Antibody recognition of an archaeal four-helix bundle

The target was a four-helix bundle protein from an archaeon, possibly one domain of a larger protein. Its site was a largely helical surface mixing charged, polar and aromatic side chains.

Target sequence: MVVMSLVNIERGILNFGVYKELFPLVINTYKFLEENKSSINDNFIFQETISNLINILSFLSKGYNKYHSNEKSLLYSYSRDCVSTTQSNLLILSEINKDLSKDKILFFYNQFEEKIKYFNGLIKKIEENKK

Starting antibody Fv: VH: QVQLQQSDAELVKPGASVKISCKASGYYLDFVDLHWVKQKPEQGLEWIGYIYPYYGTTKYNEKFKGKATLTADKSSSTAYMQLNSLTSEDSAVYFCKMFSDSYWGQGTTLTVSS VL: DIVMTQSQKFMSTSLGNRVSVTCKASQNIDDNLAWFQQKPGQSPKTLIYSAFAQKSGVPDRFTGSGSGTDFTLTINNVQSEDLAEYFCQQDYSDPHTFGGGTKLEIK

Binder residues are marked HC (heavy chain) or LC (light chain), and unmarked residues belong to the target. Numbering is sequential along each chain. No binder was made or tested: all structures and binding effects were computed. Each candidate was built on, and compared with, the best design so far, the incumbent.

1. HC Y28T altered a CDR-H1 tyrosine that lay against Lys31, Phe32 and Glu35, hydrogen-bonding to Glu35 and, through its backbone, to Asn28. The candidate was predicted to be a far weaker binder than the incumbent. No reliable pose emerged; threonine was probably too short to cover this patch.

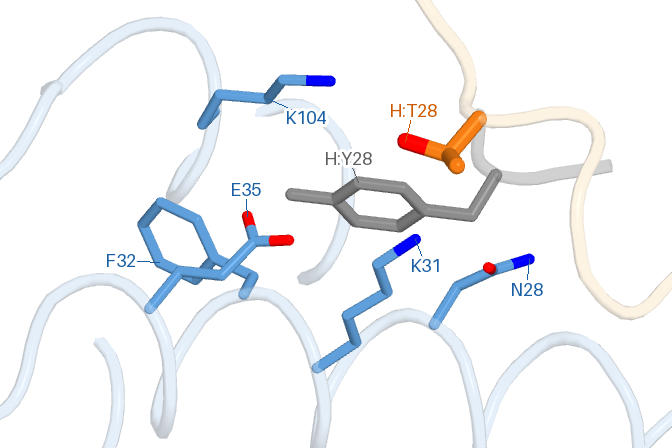
HC Y28T near Asn28, Lys31, Phe32 and Glu35, with the old side chain gray, the new one orange and target residues blue. Each close-up shows one of several predicted models, with close polar atoms joined by dashes; a bond that most other predictions lack is treated as absent in the text.

2. HC Y27R replaced the neighboring tyrosine, which rested on Asn28 and Phe107. With this mutation, modelled binding weakened sharply. The pose became uncertain, suggesting that a flexible, charged side chain was a poor substitute for a ring beside Phe107.

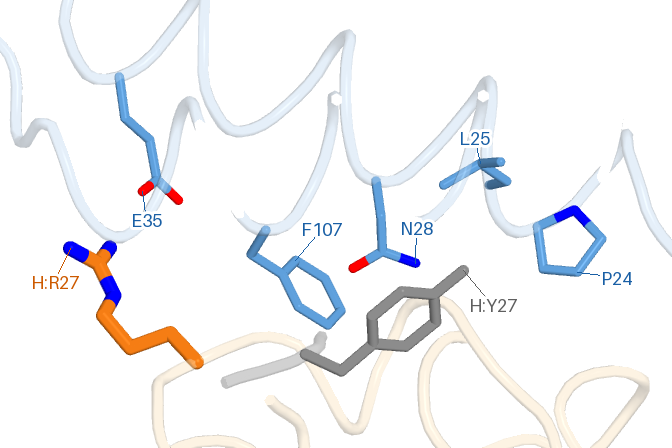
HC Y27R laid onto the earlier pose, near Pro24, Asn28 and Phe107.

3. LC S56N changed a CDR-L2 serine that touched Glu114 and hydrogen-bonded to it through its backbone. Predicted affinity increased greatly, and the candidate became the incumbent. LC Asn56 kept those contacts and added a hydrogen bond to the Asn110 backbone, plausibly because its amide reached farther than the hydroxyl.

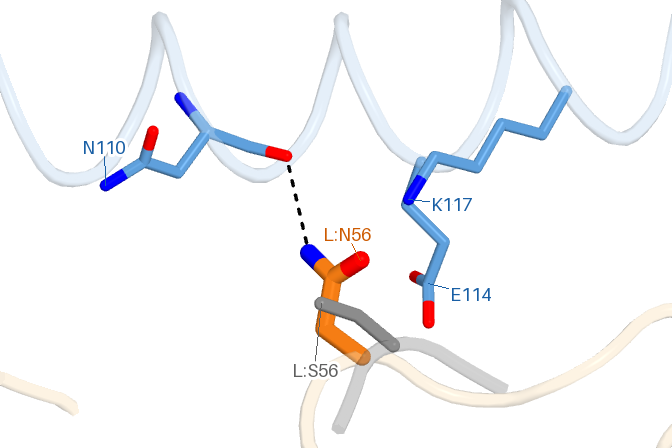
LC S56N beside Asn110, Glu114 and Lys117.

4. HC Y28F/Y52G came with LC Y49D/D91A. HC Tyr28 spanned Asn28 to Glu35, and HC Tyr52 grazed Ser5. Framework LC Tyr49 contacted Glu21, Glu114, Lys115 and Tyr118, while LC Asp91 formed a salt bridge with Lys20. Introducing the set greatly lowered computed binding. No dependable pose remained. Placing an acid between glutamates and removing the partner of Lys20 were both plausible causes.

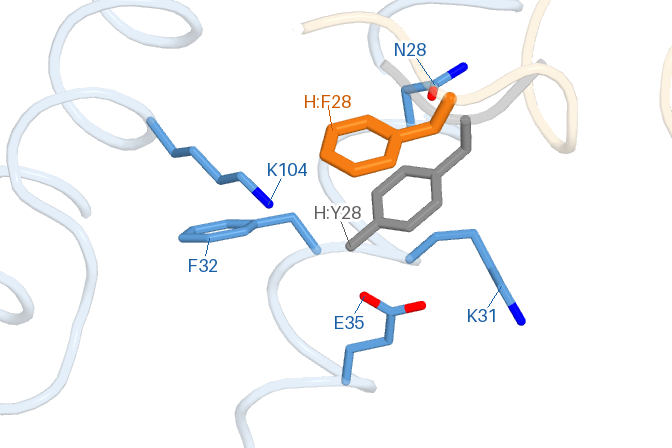
HC Y28F laid onto the earlier pose, near Lys31, Phe32 and Glu35.

5. HC G26E/Y28S/Y50N came with LC Y92K. HC Gly26 brushed Phe107, HC Tyr28 covered the Phe32 patch, HC Tyr50 brushed Ser5, and LC Tyr92 contacted Asn15 and hydrogen-bonded to Arg11. The candidate was a much weaker predicted binder than the incumbent. Its pose was unresolved. Losing HC Tyr28 may have sufficed, given the first candidate, though lysine near Arg11 could also have hurt.

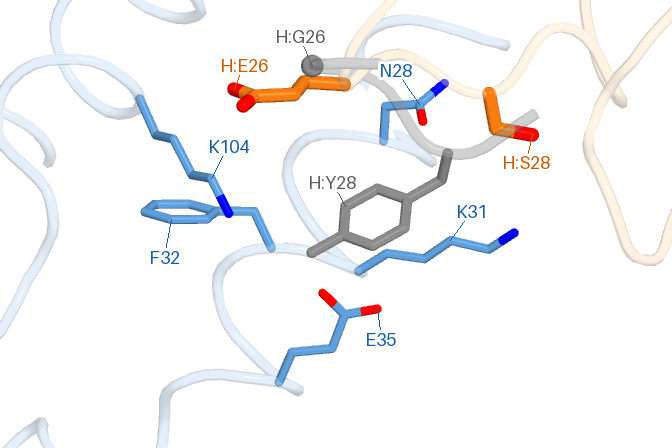
HC G26E/Y28S near Asn28, Lys31, Phe32 and Glu35.

6. HC S100H with LC F52Y changed a CDR-H3 serine hydrogen-bonded to Glu21 and a CDR-L2 ring lying on Tyr118, Gly121 and Leu122. With both present, modelled binding weakened greatly. HC His100 met Lys20 instead of Glu21. LC Tyr52 hydrogen-bonded to the Tyr118 and Leu122 backbones but traded packing on Leu122 for Lys125. Either the bulkier histidine or the added hydroxyl may have disturbed the fit.

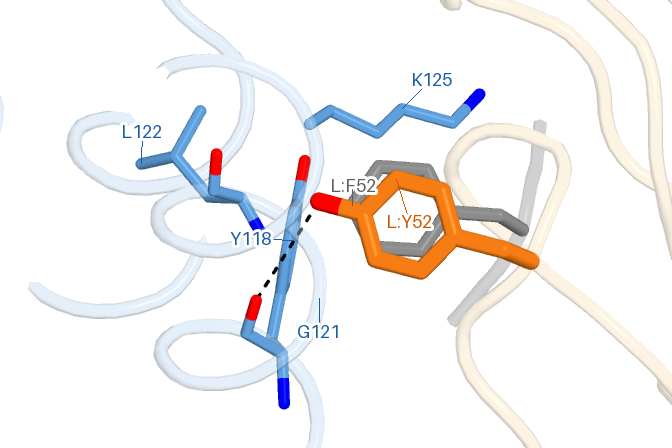
LC F52Y beside Tyr118, Gly121, Leu122 and Lys125.

7. HC Y55I with LC D91W replaced a CDR-H2 tyrosine touching Leu6 and the CDR-L3 aspartate paired with Lys20. Predicted affinity decreased steeply. HC Ile55 touched Val7 and LC Trp91 touched Gly17. The salt bridge vanished, as did the hydrogen bond from LC Asn32 to Lys20. Leaving that lysine without its polar partners was the likelier cause.

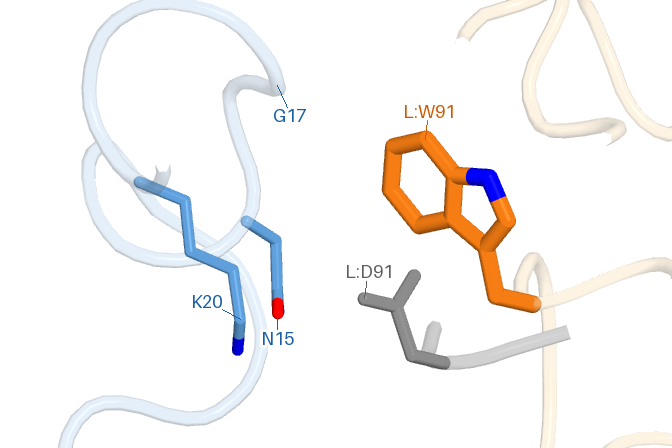
LC D91W near Asn15, Gly17 and Lys20.

8. HC D30E/D101F changed aspartates in CDR-H1 and CDR-H3, neither in steady contact with the target. Introducing the pair raised computed binding, making this the incumbent. HC Phe101 settled against Leu25, Phe107 and Gln111, whereas HC Glu30 approached the like-charged Glu35. CDR-H1 contacts rearranged, and HC Tyr50 gained hydrogen bonds to the Met4 and Ser5 backbones. Covering a nonpolar patch probably drove the gain, although neither mutation was tried alone.

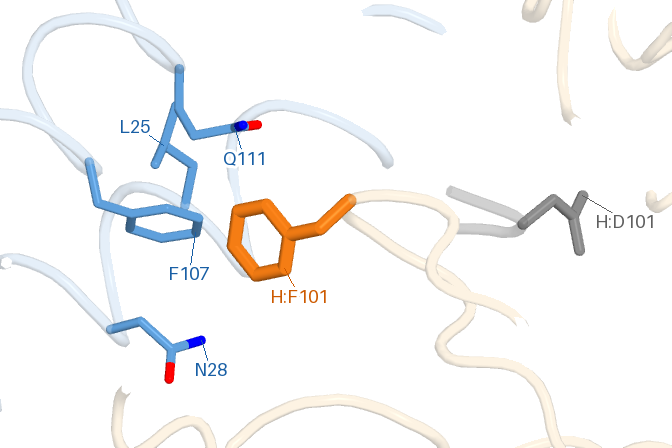
HC D101F near Leu25, Phe107 and Gln111, with the old binder laid onto the new pose.

9. HC T57L replaced a CDR-H2 threonine resting on Val2. The candidate was predicted to be a weaker binder than the incumbent. Leucine still touched Val2, but HC Tyr50 lost its hydrogen bonds to Met4 and Ser5. The extra bulk may have shifted the target's N-terminus, though the contacts did not establish a cause.

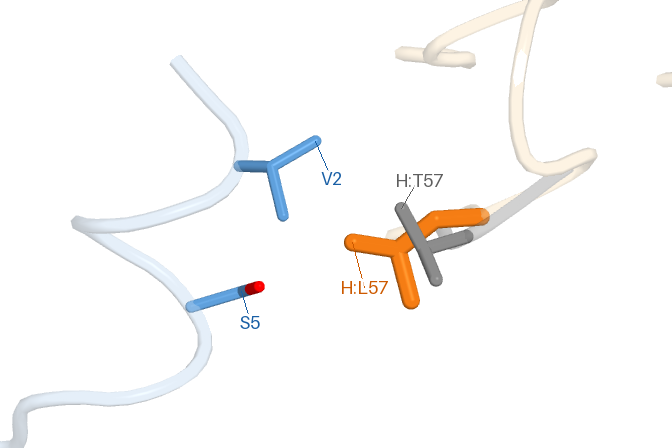
HC T57L beside Val2 and Ser5.

10. HC F31Y added a hydroxyl to a CDR-H1 ring nestled against Ile27, Asn28 and Lys31. With this mutation, modelled binding stayed about the same, and the incumbent stood. HC Tyr31 kept the backbone hydrogen bond to Asn28 and the Lys31 contact but left Ile27. The hydroxyl apparently found no useful partner.

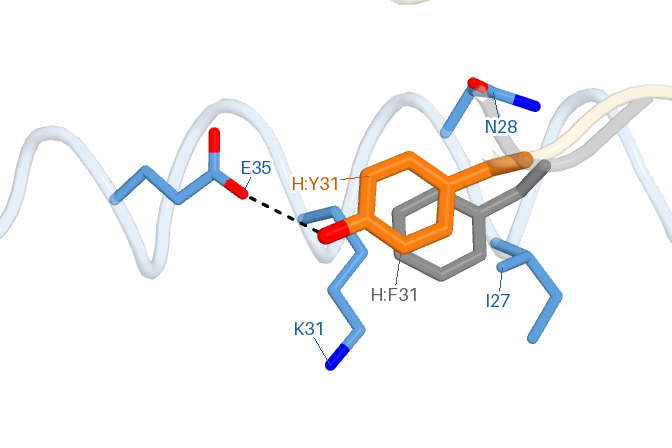
HC F31Y near Ile27, Asn28 and Lys31.

11. HC S100P with LC Y92F changed a serine now touching Pro24 and a CDR-L3 tyrosine lying on Asn15. Predicted affinity was maintained, and the pair was not adopted. HC Pro100 stayed on Pro24, and LC Phe92 touched Arg11 and Asn15, so both hydroxyls seemed dispensable. The HC Tyr50 hydrogen bonds disappeared again, here without evident cost.

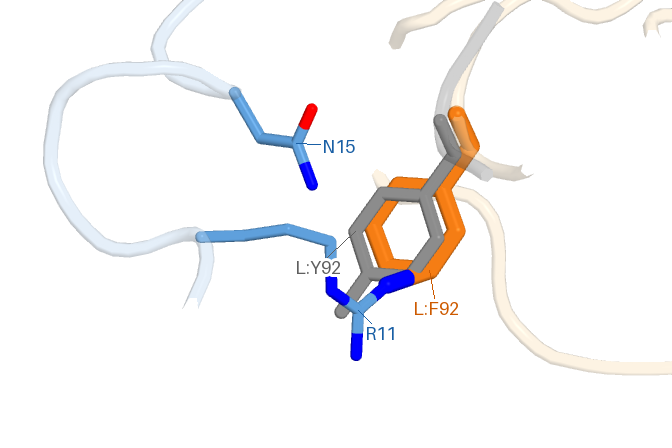
LC Y92F beside Arg11 and Asn15.

12. HC Y55S with LC D94I replaced a tyrosine touching Val2 and a CDR-L3 aspartate salt-bridged to Arg11. Introducing them left computed binding intact, and the incumbent remained. Neither new residue held a steady contact, which suggested that the original interactions contributed little.

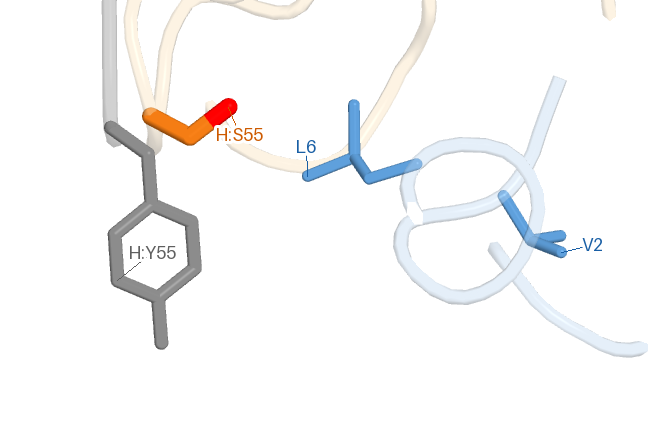
HC Y55S near Val2 and Leu6.

13. HC Y27F/Y52R changed one tyrosine lying on Asp103, Lys104 and Phe107 and another on Met1 and Val2. The candidate was a far weaker predicted binder than the incumbent. HC Phe27 only grazed Asn28, and HC Arg52 made no lasting contact. Lost packing at either site could have been responsible.

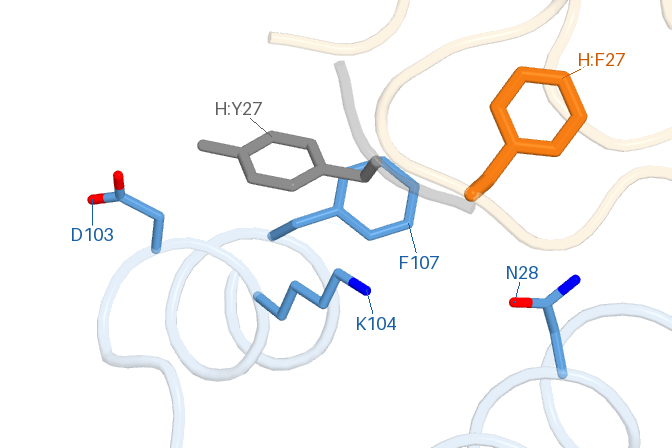
HC Y27F near Asn28, Asp103, Lys104 and Phe107.

14. HC Y54S/S100P came with LC K55R/Y92F. HC Tyr54 had no steady contact, HC Ser100 touched Pro24, LC Lys55 paired with Glu114, and LC Tyr92 lay on Asn15. With these mutations, modelled binding improved, and the candidate became the incumbent. LC Arg55 bridged both Glu21 and Glu114 despite nearby Lys115, while the other positions contacted the target as before. Since HC S100P with LC Y92F had been neutral, the broad guanidinium group was the likeliest contributor, though HC Y54S could not be excluded.

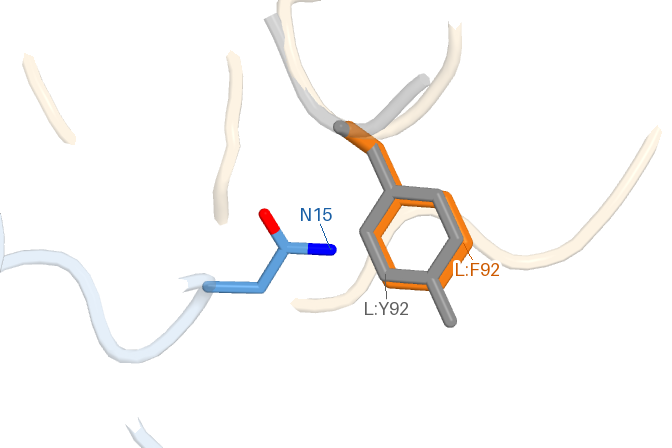
LC Y92F beside Asn15.

15. HC Y52L/F101Y altered the rings lying on Met1 and Val2 and on Leu25, Phe107 and Gln111, respectively. Predicted affinity decreased relative to the incumbent. HC Leu52 retained only Val2, and HC Tyr101 gained a hydrogen bond to Asn28 but left Leu25. The new polar contact apparently did not repay the lost nonpolar packing.

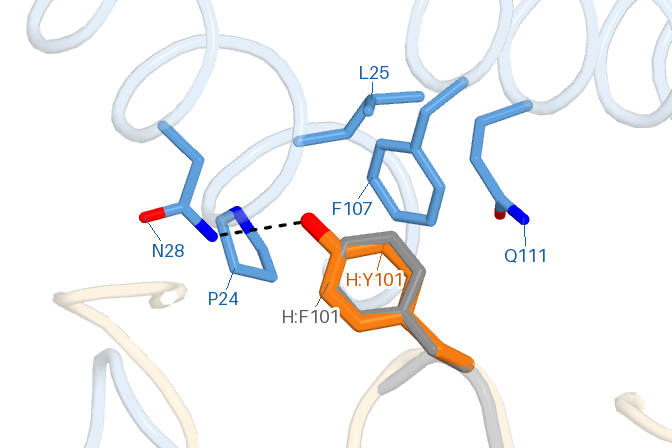
HC F101Y near Leu25, Asn28, Phe107 and Gln111.

Candidate 14 was the best overall, carrying HC D30E/Y54S/S100P/D101F and LC K55R/S56N/Y92F. It had a confidently modelled interface and was predicted to bind far better than the starting design.

Final Fv: VH: QVQLQQSDAELVKPGASVKISCKASGYYLEFVDLHWVKQKPEQGLEWIGYIYPSYGTTKYNEKFKGKATLTADKSSSTAYMQLNSLTSEDSAVYFCKMFPFSYWGQGTTLTVSS VL: DIVMTQSQKFMSTSLGNRVSVTCKASQNIDDNLAWFQQKPGQSPKTLIYSAFAQRNGVPDRFTGSGSGTDFTLTINNVQSEDLAEYFCQQDFSDPHTFGGGTKLEIK

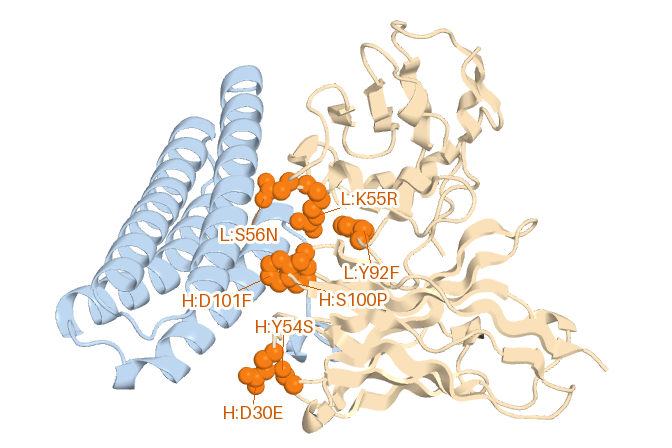
The final complex, with the target pale blue, the binder pale orange and side chains differing from the start as orange spheres.

The predictions favored aromatic cover around Phe107 and Leu25, supplied by HC Tyr27 and HC Phe101, and over Tyr118 and Leu122, supplied by LC Tyr49 and LC Phe52. They also favored polar partners in between: LC Asp91 and LC Asn32 for Lys20, LC Arg55 for Glu21 and Glu114, and LC Asn56 for the Asn110 backbone. Near the target's N-terminus, the preferred designs kept HC Tyr52 and the compact HC Thr57. HC Tyr28 mattered early, although it was absent from the final contacts.

The predictions tolerated tyrosine at HC 31, proline at HC 100, phenylalanine at LC 92, and changes at HC 55 and LC 94. They disfavored arginine at HC 27, threonine at HC 28 and leucine at HC 57. Combined mutations further argued against stripping Lys20 of its partners or trading nonpolar packing for extra hydrogen bonds.